# Mutants of a minibinder against a Bdellovibrionales DUF1499 protein

The target is a DUF1499 domain-containing protein from a Bdellovibrionales bacterium.

Target sequence: MGLYPPLINDITTDYQNPPAFLFHAKEEPKRTWTYPQEQAKDQKKNYPEVQPLEGPSDMSADQVFVVVLEVAREQKDWKILFTDKDNRRIEGSAVTALLRFRDDFAIEVRTFAEGDIPAKTQVHMRSKSRLGRSDFGANSKRIVSFFAQVKKRFSQGN

Starting binder, 64 residues: VDEEFFVYLYQLADTAAEIAKYRRALRNGGDDDDEDYVDEEELQEMEEEFNAAARRLLEYARRQ

Co-folded model of the target and the binder:
């Protein structure tokens, strides 16, 4: 479709275990925070670029989280509402350009062990609109842009 | 006006359609089994955000 993008507005890097909005759900329990599983096929088809970010092999999950949090705090138009350093989770909100629609995001730094392979670290993110049926790509762009900035920061050391 | 204005306009139209659907459901006495149900407080918040966005788009158009 030319000018009309897919009618989805809740974008996640992990369809089976979407980053949770635990803090948001406590603060606004009347809102729906469940990821809409029926839309996963549409997200995968239209936004295949939304993927988890691989942490460098020479960084621990805690080191990755410090970088992720630093970059998150530098984002224009973001507010960090909740940080859980023990579980490596961040929840916050963002506003879109011009129209200033409020979106919510959750970021998780996860570790995975796989047999004899050293533990791998991934950064996962979910970004969700409050208003509208389509986000016109805003949430997917937010995830991809943020991960690109985090990845660049990994290469700058410390 | 430029092409970006029309993208924003479509965003507003999409939110207006969503709000109109909820207004109709609430006016018709929708029940909690209806997936289109929102309460009056949530609907008012949606309307306020829409109105603010519409004013911002109008200001953007005036600067073109």
């Amino acid at each position: 479709m030319g000018l009309y993008p897919p009618l989805i507005n809740d974008i996640t890097t992990d369809y089976q275990n979407p980053p949770a909005f635990l803090f948001h759900a406590k603060e606004e329990p009347k809102r729906t925070w469940t990821y809409p599983q029926e839309q996963a096929k549409d997200q995968k088809k239209n936004y295949p670029e939304v993927q988890p970010l691989e942490g460098p092999s020479d960084m621990s999950a805690d080191q990755v989280f410090v970088v992720v949090l630093e970059v998150a705090r530098e984002q224009k138009d973001w507010k960090i509402l909740f940080t859980d350093k023990d579980n490596r989770r961040i929840e916050g909100s963002a506003v879109t350009a011009l129209l200033r629609f409020r979106d919510d995001f959750a970021i998780e730094v996860r570790t995975f062990a796989e047999g004899d392979i050293p533990a791998k670290t991934q950064v996962h993110m979910r970004s969700k609109s409050r208003l509208g049926r389509s986000d016109f790509g805003a949430n997917s762009k937010r995830i991809v842009s943020f991960f690109a900035q985090v990845k660049k920061r990994f290469s700058q050391g410390n | 006006v430029d092409e970006e204005f029309f993208v924003y306009l479509y965003q507003l139209a999409d939110t207006a359609a969503e709000i109109a659907k909820y207004r109709r459901a609430l006016r018709n006495g929708g029940d909690d089994d209806d997936e289109d149900y929102v309460d009056e407080e949530e609907l008012q918040e949606m309307e306020e955000e829409f109105n603010a966005a519409a004013r911002r788009l109008l200001e953007y158009a005036r600067r073109q």

The site centers on two stretches of the target. One runs from the loop residues L98 and L99 into the strand residues R100 and F101, and the other is the loop from L131 to F136. The binder lays two helices against them, while the loop between its helices reaches target K30.

All structures and outcomes here are computed, and none has been measured. Each mutant is made from, and compared with, the best design so far, called the template. Changed residues always belong to the binder.

## 1. D14->A + A53->D

D14, on helix 1, forms a salt bridge with target R133, hydrogen-bonds to the backbone of R133 and S134, and packs against F136. A53, on helix 2, rests on target L99 and F101.

The pair is expected to hurt badly, and the mutant finds no reliable placement on the target. Alanine cannot make the polar bonds of D14, and aspartate brings a charge to a hydrophobic patch, so either change could be responsible.

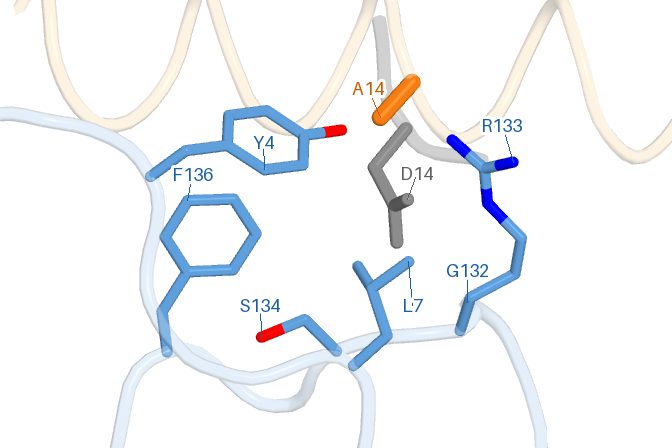
D14->A overlaid on the template's pose near target R133, S134 and F136, with the old side chain gray, the new one orange and target residues blue. These views use one predicted model apiece and draw its polar contacts as dashes; the text follows the consensus of the predictions, so the two can differ.

## 2. Y8->N + E42->M

Y8, on helix 1, lies against target L98 and L99, while E42, on helix 2, only grazes target R31.

These changes are expected to help, and the mutant becomes the template. N8 keeps both leucine contacts, M42 packs against K30 and R31, and binder Q11 now reaches target F101. The added packing may explain the gain, though neither change is tested alone.

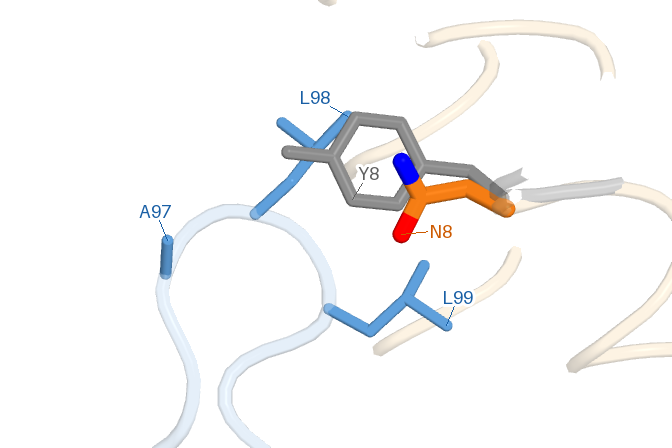
Y8->N beside target A97, L98 and L99.

## 3. M46->D + R56->F

Both positions lie on helix 2. M46 covers target L131, and R56 hydrogen-bonds to the backbone of target L99 while resting against R100.

The prediction is that this hurts severely, leaving no dependable binding arrangement. Aspartate is a poor partner for leucine, and phenylalanine has no side-chain donor for a backbone bond. Either could contribute.

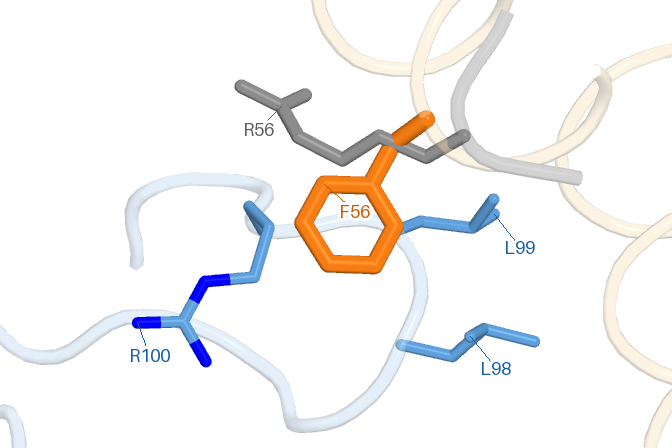
R56->F beside target L98, L99 and R100.

## 4. V7->I + D39->S

V7, on helix 1, brushes target F136. D39, in the binder's loop, forms a salt bridge with target K30.

Little difference is expected, and the template stays. I7 touches F136 just as lightly, and S39 makes no lasting contact, suggesting that this outlying salt bridge contributes little.

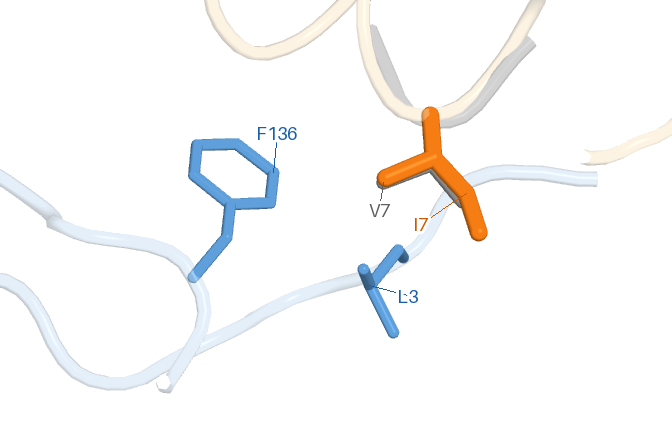
V7->I near target L3 and F136.

## 5. L57->Q + Y60->F

Toward the end of helix 2, L57 skims target L98 and L99, and Y60 packs against L98.

Together the changes are expected to hurt greatly. The binder shifts, F60 has no stable contact, Q57 only grazes L99, and binder Q11 and E49 lose target F101. A polar residue at 57 or the missing hydroxyl at 60 may unsettle this end of the interface.

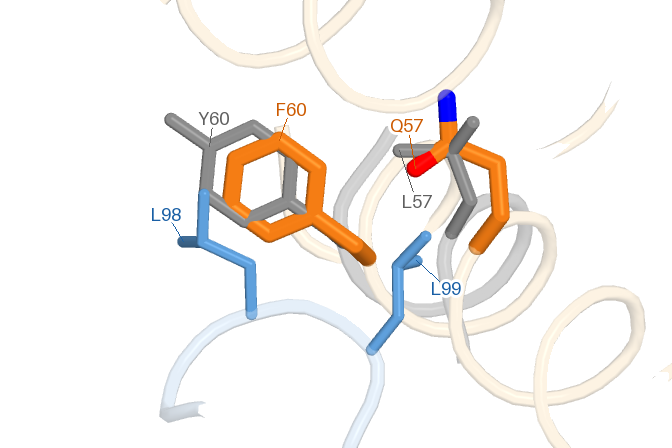
L57->Q + Y60->F near target L98 and L99.

## 6. V7->D + Y37->K

V7 has marginal contact with target F136, as does the loop residue Y37 with target K30.

This mutant is expected to match the template and is not carried forward. D7 still brushes F136, and K37 has no consistent partner. Both positions seem peripheral enough to accept a charge.

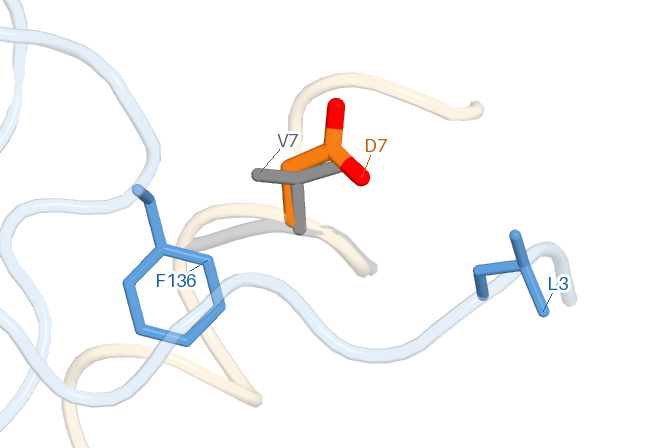
V7->D near target L3 and F136.

## 7. Q11->K + T15->V

These helix 1 residues face the middle of the site. Q11 packs against target L99, F101 and F136, and T15 against F101 and L131.

The combination is expected to help, and it becomes the template. K11 keeps the packing and adds hydrogen bonds to the backbone of L131 and S134, while V15 retains the threonine's partners. Lysine plausibly suits this spot because its hydrocarbon stem lies along nonpolar residues and its amine reaches backbone carbonyls. Valine replaces a hydroxyl with a methyl group in hydrophobic surroundings, so it may share the credit.

The gain comes despite binder M42 losing target K30, E45 losing a salt bridge with R31, and E49 losing F101.

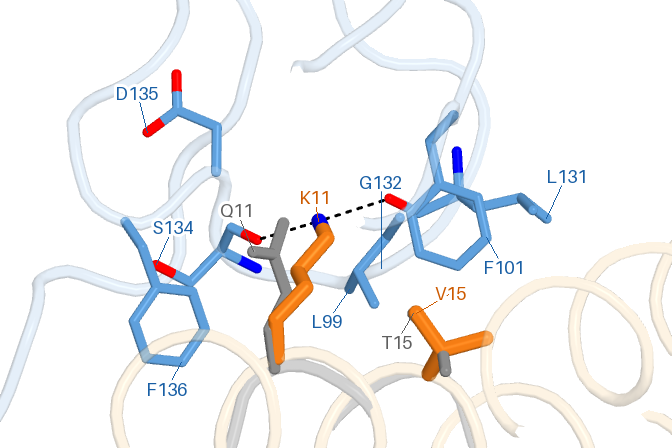
Q11->K + T15->V among target L99, F101, L131, S134 and F136.

## 8. L12->K + A53->R

L12, on helix 1, touches target L99, and A53 sits against L99 and F101.

These changes are expected to hurt heavily, with no trustworthy pose emerging. Both put long, charged side chains against a hydrophobic surface, which probably accommodates them poorly.

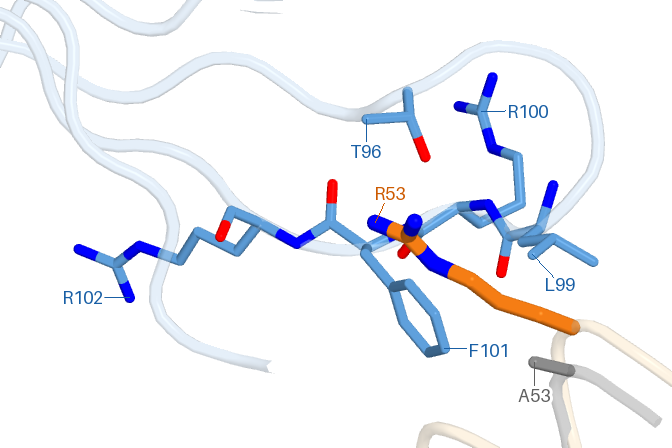
A53->R overlaid on the template's pose near target L99, R100 and F101.

## 9. K21->R + D39->T

K21, on helix 1, has no regular target partner, while D39 pairs with target K30.

No appreciable effect is expected, so the template is retained. R21 just reaches R133, and T39 gives up the salt bridge. Binder V7 and Y10 gain packing on target F136 and L3, respectively, without a net benefit.

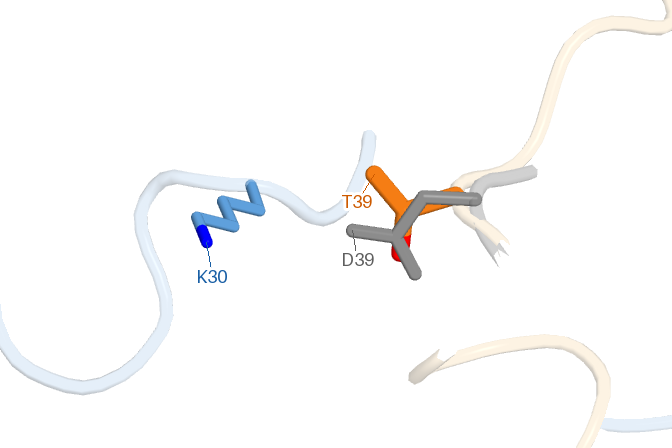
D39->T near target K30.

## 10. A53->M + L57->Q

In the current template, A53 contacts target L99 and F101, and L57 packs against L98.

The mutant is expected to hurt by a wide margin. M53 keeps the alanine's partners, but Q57 only skims L98 and L99. Binder N8 loses L98, and K11 loses its backbone bonds, although M42 regains K30 and R31. Methionine may crowd the interface, but L57->Q also appears in the unfavorable mutant 5 and could be the cause.

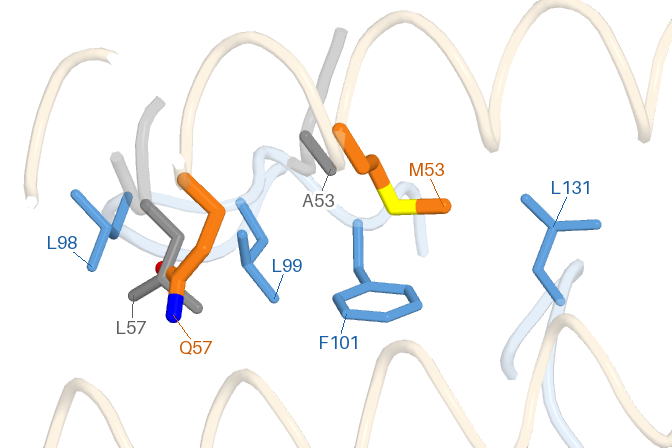
A53->M + L57->Q beside target L98, L99, F101 and L131.

## 11. N8->G + D39->S

N8 rests on target L98 and L99, and D39 bridges to target K30.

The expected effect is neutral, and neither change is kept. G8 barely reaches L99 and S39 leaves K30, while binder L57 gains L99 and M42 gains R31. A side chain at position 8 appears dispensable, perhaps because L57 compensates.

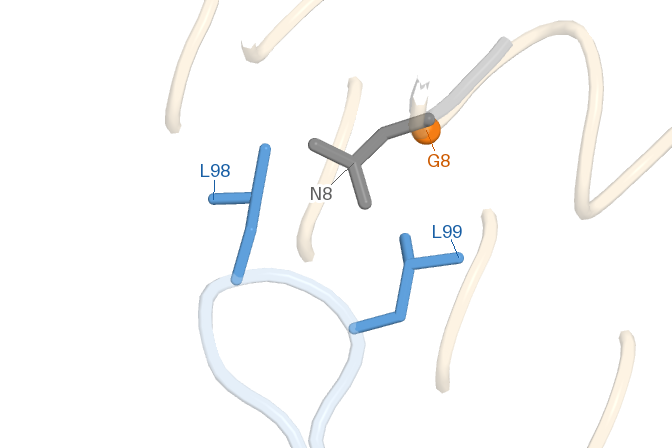
N8->G near target L98 and L99.

## 12. D14->E + A53->R

D14 holds target R133, S134 and F136, while A53 lies on L99 and F101.

This pairing is expected to hurt substantially. E14 touches G132 and keeps a backbone bond to R133, but loses the salt bridge and the S134 and F136 contacts. R53 keeps the alanine's packing and bonds to the backbone of L99 and R100. However, binder K11 loses L99 and its backbone bonds, and R56 sits close to the like-charged target R100. The longer side chains probably disturb the fit despite the new bonds.

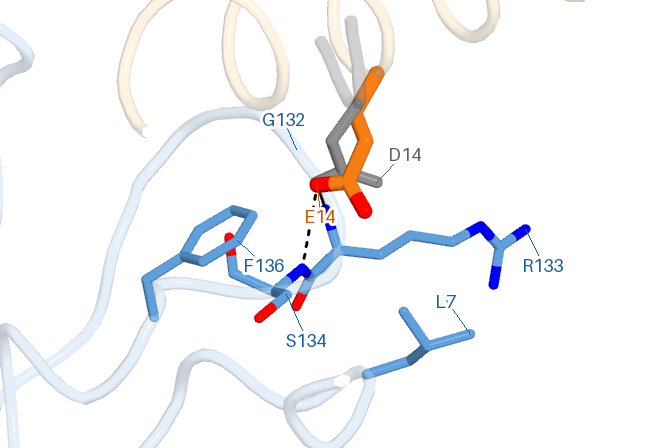
D14->E beside target G132, R133, S134 and F136.

## 13. Y10->M + D39->N

Y10, on helix 1, packs against target F136, and D39 is paired with target K30.

The changes are expected neither to help nor to hurt, and the template stands. M10 preserves the F136 contact, so an aromatic ring seems unnecessary there. N39 only brushes K30.

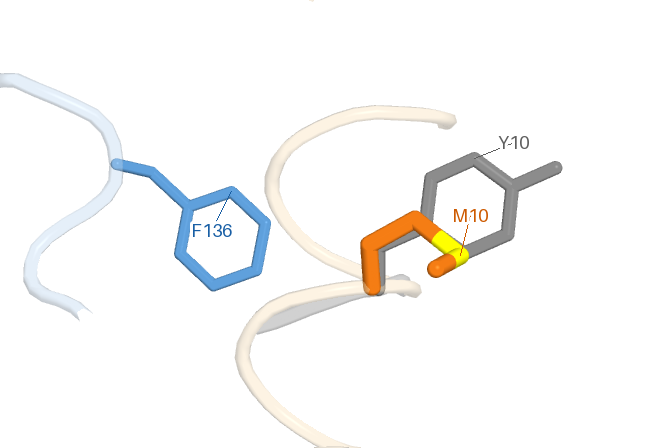
Y10->M beside target F136.

## 14. D14->N + E35->Y

D14 makes its salt bridge and backbone bonds at target R133 and S134. E35, in the binder's loop, lies near the like-charged target E38.

The result is expected to hurt. N14 retains only a faint touch on F136, and Y35 has no steady partner. Binder K11 loses F101 and its backbone bonds, while peripheral contacts with target R31 return. Since asparagine is close to aspartate in size, the missing charge is the likely cause, although Y35 cannot be excluded.

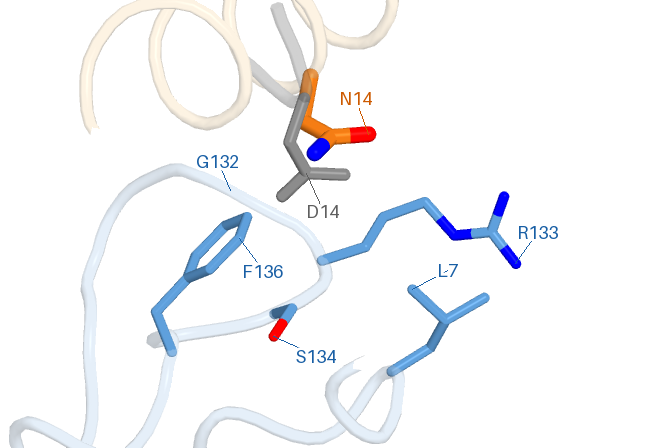
D14->N beside target R133, S134 and F136.

## 15. K11->F + E49->Y

K11 packs against target L99, F101 and F136 and bonds to the backbone of L131 and S134. E49, on helix 2, touches L131.

The two aromatic residues are expected to hurt considerably. F11 keeps the packing but cannot form the hydrogen bonds, and binder D14 loses F136. Y49 adds a contact with F101. Extra hydrophobic bulk seems a poor substitute for the lysine's amine, though the tyrosine may also interfere.

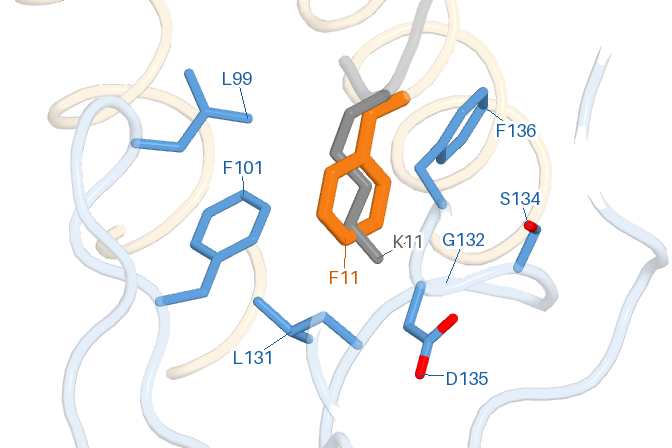
K11->F among target L99, F101, L131, S134 and F136.

## 16. N8->D + E18->M

N8 contacts target L98 and L99. E18, on helix 1, lies against target G132 and hydrogen-bonds to its backbone.

This mutant is expected to hurt sharply. D8 keeps its packing and gains hydrogen bonds to T96 and the backbone of L98 and L99. M18 packs against G132 and R133 without the backbone bond, and binder K11 and A53 both lose L99. The lost bond or the new charge beside the leucines may outweigh the gains, but the contacts do not settle which.

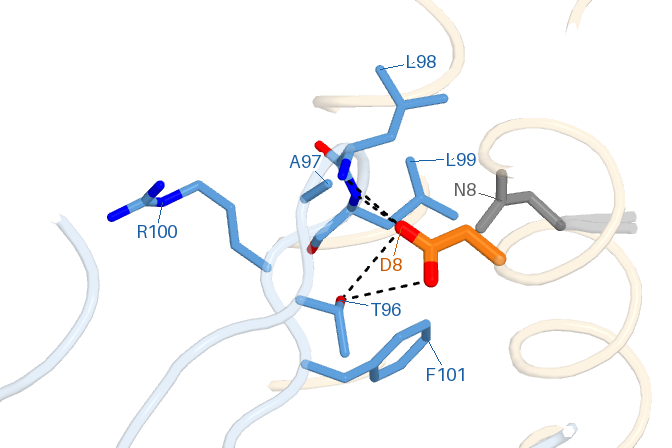
N8->D beside target T96, L98 and L99.

## The final design and what the target favors

The best design is mutant 7, which carries Y8->N + Q11->K + T15->V + E42->M. It is predicted to improve on the start, and its interface is modelled with confidence.

Final sequence: VDEEFFVNLYKLADVAAEIAKYRRALRNGGDDDDEDYVDEEMLQEMEEEFNAAARRLLEYARRQ

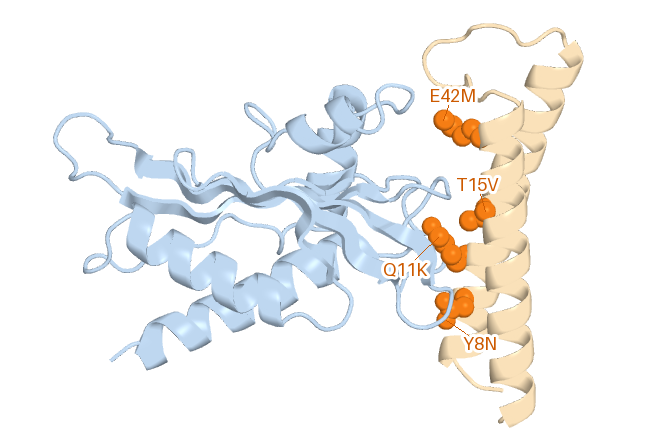
The final complex, with the target pale blue, the binder pale orange and side chains that differ from the start as orange spheres.

Every mutant combines changes, so preferences at individual positions are inferences. On helix 1, the predictions favor side chains that bond to the backbone of the target's L131 to F136 loop: lysine at 11, aspartate at 14 and probably glutamate at 18. Aspartate seems to supply both the length and the charge that suit target R133.

Against target L98, L99, F101 and L131, the predictions favor nonpolar residues at binder positions 12, 15, 46 and 57, and a small one at 53. R56 and Y60 are best retained. Binder positions 7, 21, 37 and 39 appear tolerant, position 10 accepts methionine, and position 8 does not need a large side chain.

The predictions argue against adding charge to the hydrophobic patch, enlarging A53, and trading the central backbone bonds for more packing.